# Designing a nanobody against a fungal acyl carrier protein

The target was acyl carrier protein from Ascomycota: MLSRCASLFRGFRAAPAVRTSLRYYSVARPDAESRILKVVSSFDKVKNAGVQVTPNSTFSKDLGLDSLDSVEVVMAIEEEFSLQIPDNDADEIKSVSDAIKYISNAKDAK

The starting nanobody, numbered sequentially like the target, was: EVQLVESGGGLVQPGGSLRLSCTTSTSISNFYRMGWYRQAPGKQRELVASINNGGSTRYADSMKGRFTISRDNARNTVFLEMNNLTTEDTAVYYCNALGPDSSGNWEDYWGQGTQVTVSS

Predicted structure:
């Protein structure tokens, strides 16, 4: 976050002290729930598998997604909320509930 | 077809109270969650309160302590009790329900909205 937050490129960001009080409101958890459930349930492989998505669904076991599919789902979530998820964090998002928790705590999610 | 109908909006003085009702055309137990959102002119729609099937509630921080969401499954109705209203609460209030449709897609359902105006 801090190195990607353009803290090293003053001209690019012309940035204030980013870690100080640049705290943004996170997306409210009910909003994150709704938007993530929609993104995941509309994913082609999930729809074709005919399984019902729930907040507790795991990408692999419950939704039948492989590792490439999981990357694509996480990327769709990034697009939905206009943020970048670091690879280390993305690797820990293995379920709908993981994504909801991450997004509802993300400072720059939109 | 899912229909949500809000009622109870109107004009109220600062410090006053209103109760909003949202009646659904189907059982509210069919939805994962119901809630209230509001949108003031020129602002984005924001969450006010939500209540899930188990009765667990969530409130936006600015509404905590002043607003209470509740549900009556027998009447297919969700309520929003609003107390201690200020001019900042002036907005259109929308009832919302979240749940899967018949094809398994998760959908938000919205009412038409009810105007709440707080003015002296």
């Amino acid at each position: 976050m801090l190195s990607r937050c353009a803290s090293l490129f003053r001209g690019f960001r012309a940035a204030p002290a980013v870690r100080t009080s640049l705290r943004y409101y996170s997306v409210a958890r009910p909003d994150a729930e709704s938007r993530i459930l929609k993104v995941v349930s509309s994913f082609d492989k999930v729809k074709n598998a005919g399984v019902q998505v729930t907040p507790n669904s795991t990408f692999s076991k419950d939704l039948g997604l492989d590792s490439l599919d999981s990357v694509e789902v996480v990327m769709a979530i990034e697009e939905e909320f206009s943020l970048q998820i670091p690879d280390n964090d993305a690797d820990e998002i293995k379920s709908v509930s993981d994504a909801i928790k991450y997004i509802s705590n993300a400072k720059d999610a939109k | 077809e899912v229909q949500l109908v809000e009622s109870g909006g109107g004009l109220v003085q600062p410090g006053g109270s209103l109760r909003l009702s949202c009646t659904t055309s189907t059982s509210i137990s069919n939805f994962y969650r119901m809630g209230w959102y509001r949108q003031a002119p020129g602002k984005q729609r924001e969450l006010v309160a939500s209540i899930n099937n188990g009765g667990s509630t969530r409130y936006a921080d600015s509404m905590k302590g002043r607003f209470t969401i509740s549900r009556d499954n027998a009447r297919n109705t969700v309520f929003l009790e609003m107390n201690n209203l200020t001019t900042e609460d002036t907005a259109v209030y929308y009832c919302n329900a979240l749940g899967p449709d018949s094809s398994g897609n998760w959908e938000d359902y919205w009412g038409q909205g009810t105007q709440v105006t707080v003015s002296s």

All structures, and all judgments of whether a change helped or hurt binding, were computed rather than measured.

## CDR3 and CDR1

Owing to the first substitution, Asn105Ile in the binder's CDR3 loop, the predicted complex became far stronger. The starting nanobody had no reliable placement on the target, whereas this variant settled with Ile105 just grazing target Ser41, Ser42 and Lys47. Such light contact hardly explained the gain, though the branched, nonpolar side chain may have favored a useful loop shape. This design became the parent, the best so far and the basis for further changes.

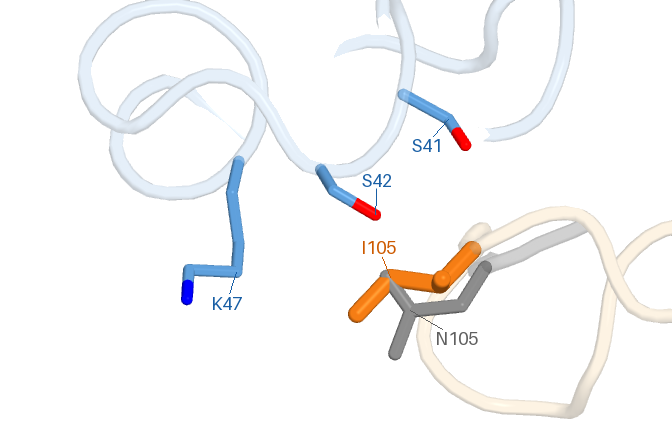
Asn105Ile, with the old side chain in gray, the new one in orange, and target Ser41, Ser42 and Lys47 in blue. Throughout, dashed lines are the polar contacts of just the one model drawn; the text counts only contacts that most of the models share.

Relative to the parent, Arg33Leu in CDR1 made the nanobody a far poorer predicted binder. Arg33 had rested against target Pro30, hydrogen-bonded to its backbone and formed a salt bridge with target Glu33. Leucine can make neither polar interaction, which this parent apparently needed: the variant had no convincing binding mode and was dropped.

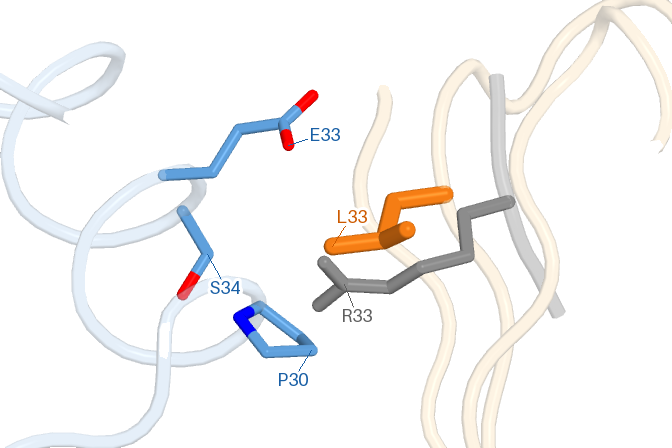
Arg33Leu beside target Pro30, Glu33 and Ser34.

Had Arg33Lys/Ile105Phe/Asp108Asn been adopted, the target would have been held far more weakly, according to the prediction. No dependable arrangement emerged. Besides shortening residue 33 and enlarging residue 105, this step neutralized CDR3's Asp108, which had hydrogen-bonded to target Ser34 and lain against target Lys38 in a salt bridge. Any of the three changes could have been responsible.

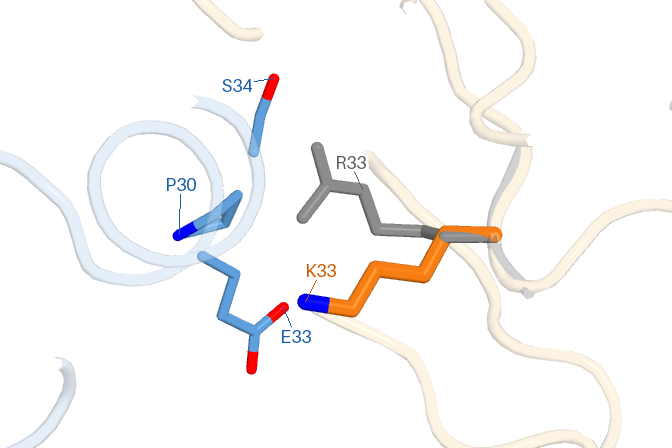
Arg33Lys, overlaid on the parent's pose, near target Pro30, Glu33 and Ser34.

Adding Trp106Ile to CDR3 was expected to make binding much weaker. The tryptophan had nestled among target Leu37, Lys38, Val53 and Pro55, hydrogen-bonding to the Val53 backbone and, through its own backbone, to Ser41. With isoleucine the binder docked differently, and residue 106 lay against target Ser42 and Phe43, making backbone hydrogen bonds with Ser42 and Asp44. The original site probably depended on the indole's broad face and NH donor, so Trp106 stayed.

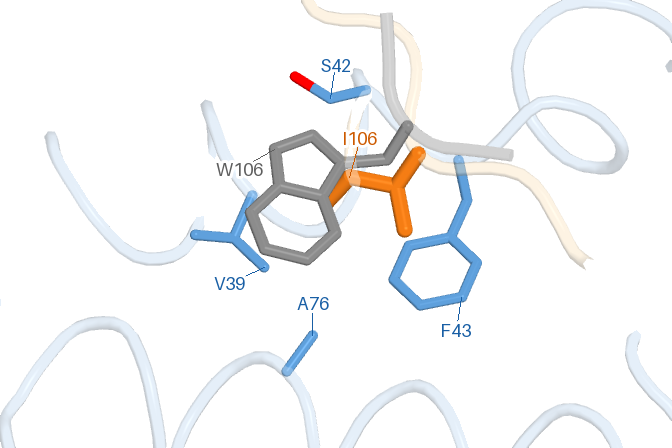
Trp106Ile, with the parent overlaid on the new pose, near target Val39, Ser42, Phe43 and Ala76.

With Pro100Leu, also in CDR3, the modelled complex weakened sharply. Leucine still touched target Gln52, as proline had, but binder Trp106 lost its packing against target Val53 and Pro55. Proline's ring restricts the backbone and may have helped seat the tryptophan. The parent was retained.

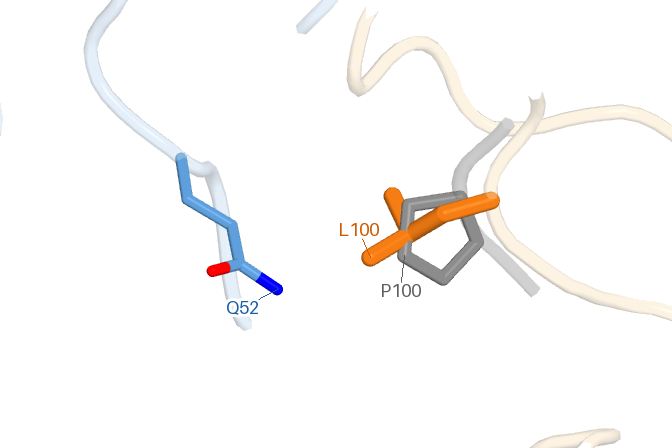
Pro100Leu next to target Gln52.

Compared with the parent, Gly104Glu gave a much poorer binder in the prediction and was discarded. This CDR3 glycine had only brushed target Ser41 and Gln52, yet the variant could not be placed reliably. The loop may have needed glycine's backbone freedom, or had no room for a charged side chain.

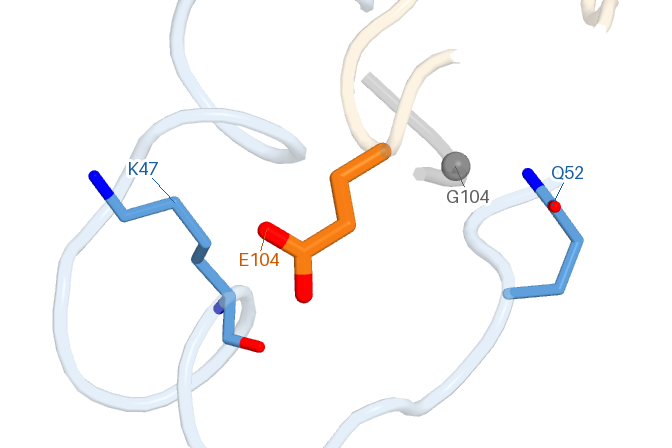
Gly104Glu, overlaid on the parent's pose, with target Lys47 and Gln52.

## Around target Pro30

If Arg58Leu were adopted in CDR2, the prediction ran, the target would be held more tightly. Arg58 had leaned on target Pro30 while bringing its positive charge close to target Arg29. Leucine preserved the proline contact, and removing the like-charge repulsion plausibly supplied the gain. This variant became the parent.

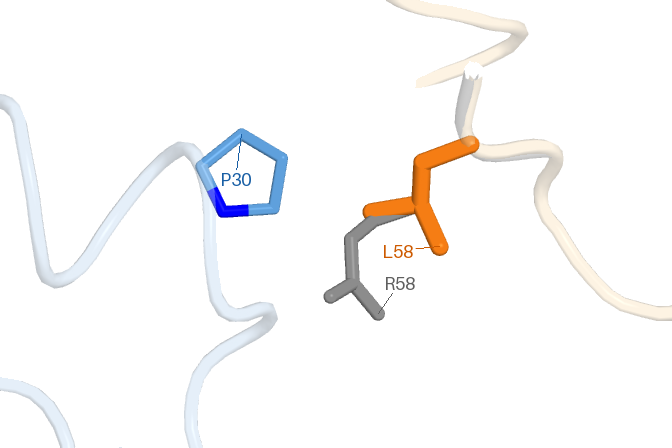
Arg58Leu at target Pro30, with the previous binder overlaid on the new pose.

Adding Arg33Gly was predicted to weaken binding greatly. Glycine left CDR1 with no side chain here to cover target Pro30, bond to its backbone or pair with target Glu33, and it may also have loosened the loop. No clear binding mode remained, and the parent stood.

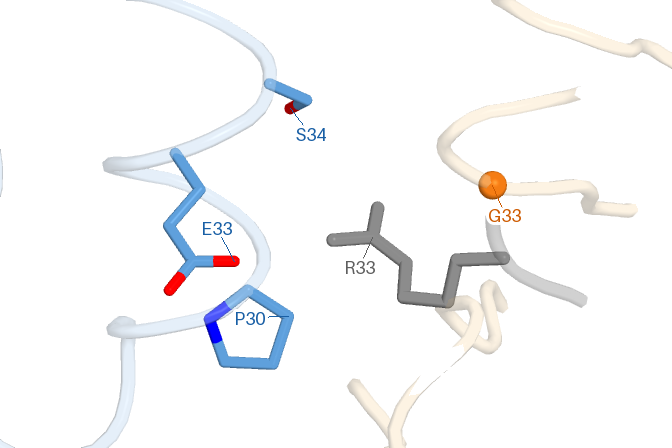
Arg33Gly beside target Pro30, Glu33 and Ser34.

Owing to Arg33Val/Gly104His/Trp106Ile, the computed complex became far weaker, with no trustworthy placement. The step removed Arg33's salt bridge, put a ring where Gly104 had skimmed the target, and took Trp106's indole out of its site. Trp106Ile had already been damaging alone, but the shares of blame could not be separated. None of the three was kept.

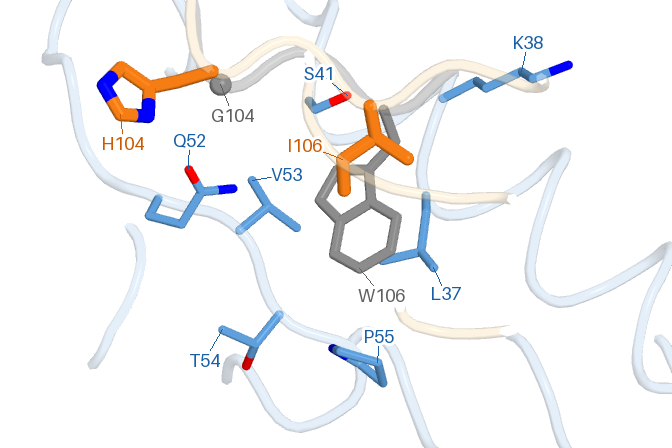
Trp106Ile and Gly104His, overlaid on the parent's pose, among target residues including Leu37, Lys38, Gln52, Val53 and Pro55.

Relative to the parent, Arg33Leu/Leu58Tyr/Asp101Asn made the nanobody a better predicted binder, and all three substitutions were carried forward. Leu33 gave up arginine's polar bonds but still rested on target Pro30, while Tyr58 covered both Pro30 and target Ala28. Binder Ser50 gained packing against Pro30, as did Trp106 against target Ser41. Residue 101, in CDR3, made no lasting target contact before or after.

Arg33Leu had fared badly when the binder still carried Arg58 and Asp101, so its effect evidently depended on context. Broader packing around Pro30 may have made the salt bridge dispensable, although no single substitution could be credited.

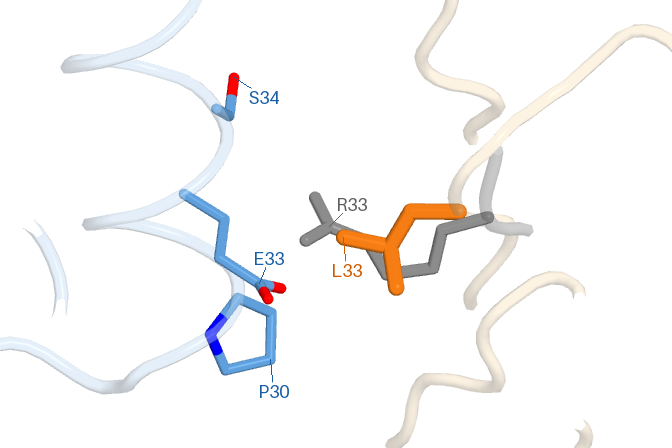
Arg33Leu in the triple variant, with target Pro30, Glu33 and Ser34.

Had Tyr58Ser been adopted, the predicted hold on the target would have been far weaker. The variant no longer docked convincingly. Small, polar serine probably could not replace the CDR2 ring lying across target Ala28 and Pro30, so Tyr58 stayed.

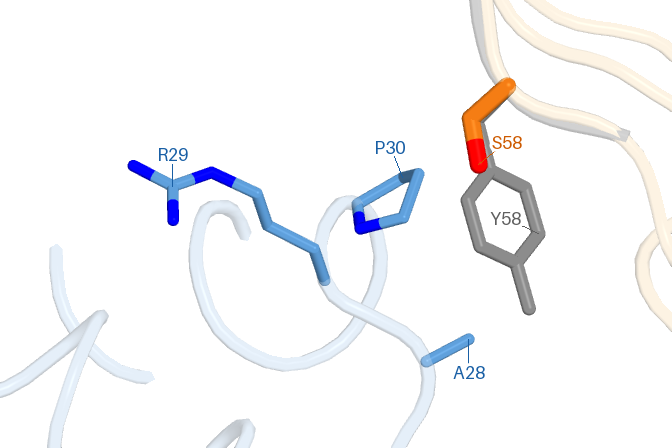
Tyr58Ser, overlaid on the parent's pose, near target Ala28, Arg29 and Pro30.

## Target Glu33 and its neighbors

Adding Tyr32Val to CDR1 was expected to make binding much weaker. Tyr32 had hydrogen-bonded to target Glu33 and pressed against both Glu33 and Pro55. Valine lacks the hydroxyl and the reach, which likely explained why the variant found no settled position. It was set aside.

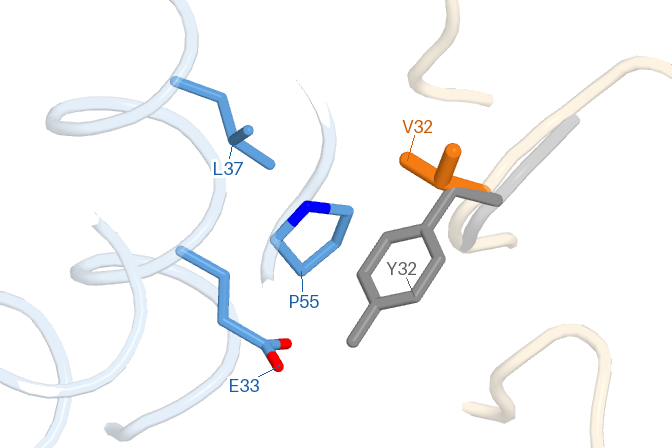
Tyr32Val, overlaid on the parent's pose, with target Glu33, Leu37 and Pro55.

As a result of Ser50Ile/Tyr58Ser/Pro100Asp, the modelled complex weakened greatly and lost its well-defined arrangement. In CDR2, Ser50 and Tyr58 had both met target Pro30, while CDR3's Pro100 had met target Gln52. Since Tyr58Ser alone had been very costly, this rejected step said little about the other two substitutions.

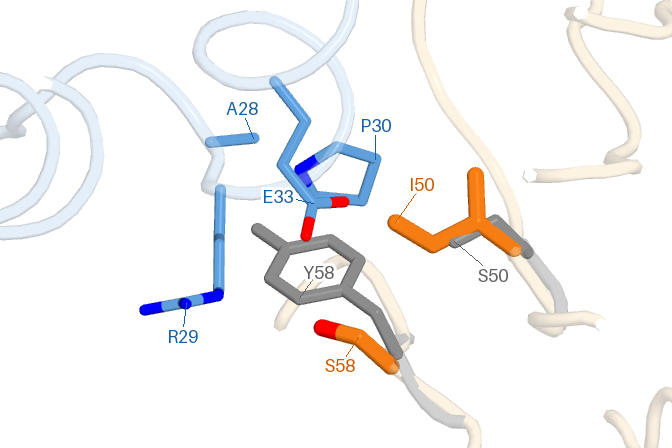
Tyr58Ser and Ser50Ile, overlaid on the parent's pose, near target Ala28, Arg29, Pro30 and Glu33.

Set against the parent, Tyr32Glu produced a far poorer predicted binder. It placed a negative charge beside target Glu33, where tyrosine had offered packing and a hydrogen bond. The binder shifted: Pro100 lost its packing against target Gln52, Trp106 its packing against target Ser41, and Asp108 its hydrogen bond to target Ser34. Repulsion probably contributed, but the earlier valine result suggested that losing tyrosine was costly in itself. Tyr32 was kept.

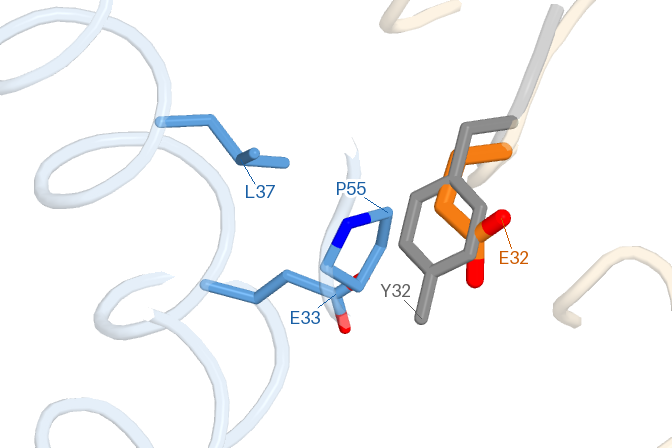
Tyr32Glu beside target Glu33, Leu37 and Pro55.

Had Leu33Tyr/Asn52Asp/Pro100Leu been taken up, the computed grip on the target would have been much weaker. Binder residues 33 and 100 still met target Pro30 and Gln52 respectively, and residue 52 in CDR2 had no consistent contact in either form. Ile105 gained packing against target Ser41 and Ser42, as did Asp108 against target Lys38. However, Ser50 came away from Pro30, and Trp106 lost its packing against target Val53 and Pro55. That loss echoed Pro100Leu alone, making it a suspect without clearing the other two.

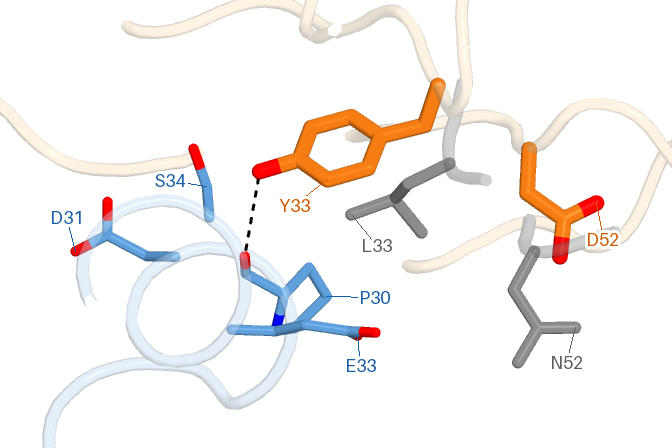
Leu33Tyr and Asn52Asp near target Pro30, Asp31, Glu33 and Ser34.

Adding Leu33Val to CDR1 was predicted to make binding far weaker, and the variant had no credible placement. Valine is nonpolar like leucine, but it is shorter and branches next to the backbone, so it may have failed to reach target Pro30 as Leu33 had. The parent was retained.

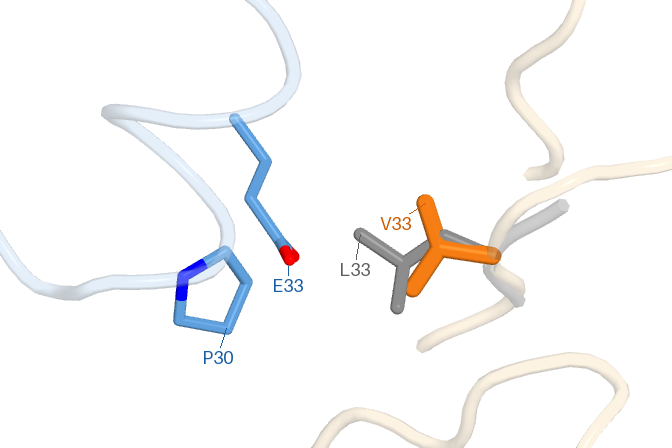
Leu33Val, overlaid on the parent's pose, with target Pro30 and Glu33.

## The whole interface

The best design came from the Arg33Leu/Leu58Tyr/Asp101Asn step and differed from the start by Arg33Leu/Arg58Tyr/Asp101Asn/Asn105Ile. It was predicted to bind far better than the starting nanobody, through a confidently modelled interface.

Its sequence was: EVQLVESGGGLVQPGGSLRLSCTTSTSISNFYLMGWYRQAPGKQRELVASINNGGSTYYADSMKGRFTISRDNARNTVFLEMNNLTTEDTAVYYCNALGPNSSGIWEDYWGQGTQVTVSS

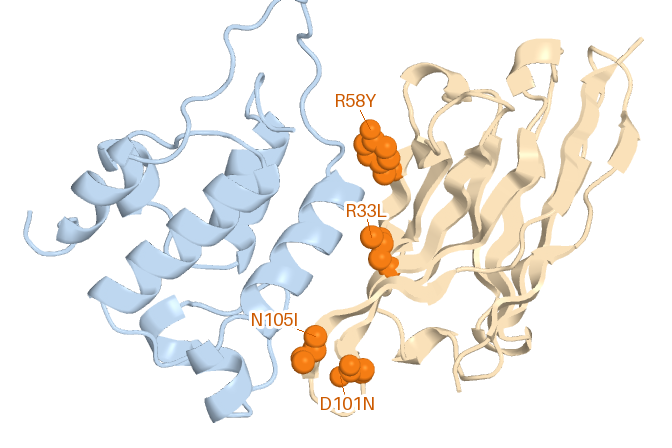
The final complex, with the target in pale blue, the binder in pale orange and the side chains that differ from the start as orange spheres.

In CDR3, the predictions favored tryptophan at 106, spread across target Leu37, Lys38, Ser41, Val53 and Pro55 and secured by hydrogen bonds. They also favored Pro100 and Gly104, probably for loop shape, and isoleucine at 105, which ended up against target Lys47. Asp108 supplied an acidic partner for target Ser34 and Lys38, though it was never changed alone.

Around target Pro30, they favored largely nonpolar cover from binder Leu33 and Tyr58, a pairing that arrived together with Asn101. Binder Ser50 and framework Leu47 completed that patch. Position 32 did best with tyrosine, offering a hydroxyl to target Glu33 and a ring to Pro55. Framework Tyr37 hydrogen-bonded to target Asp31 and CDR3's Leu98 lay against target Ser34, but neither was varied.

The predictions argued against placing like charges beside target Arg29 or Glu33, putting short side chains at binder positions 32, 33 or 58, and unseating Trp106. Giving up the Arg33 salt bridge was tolerated only in a design that also gained packing around target Pro30.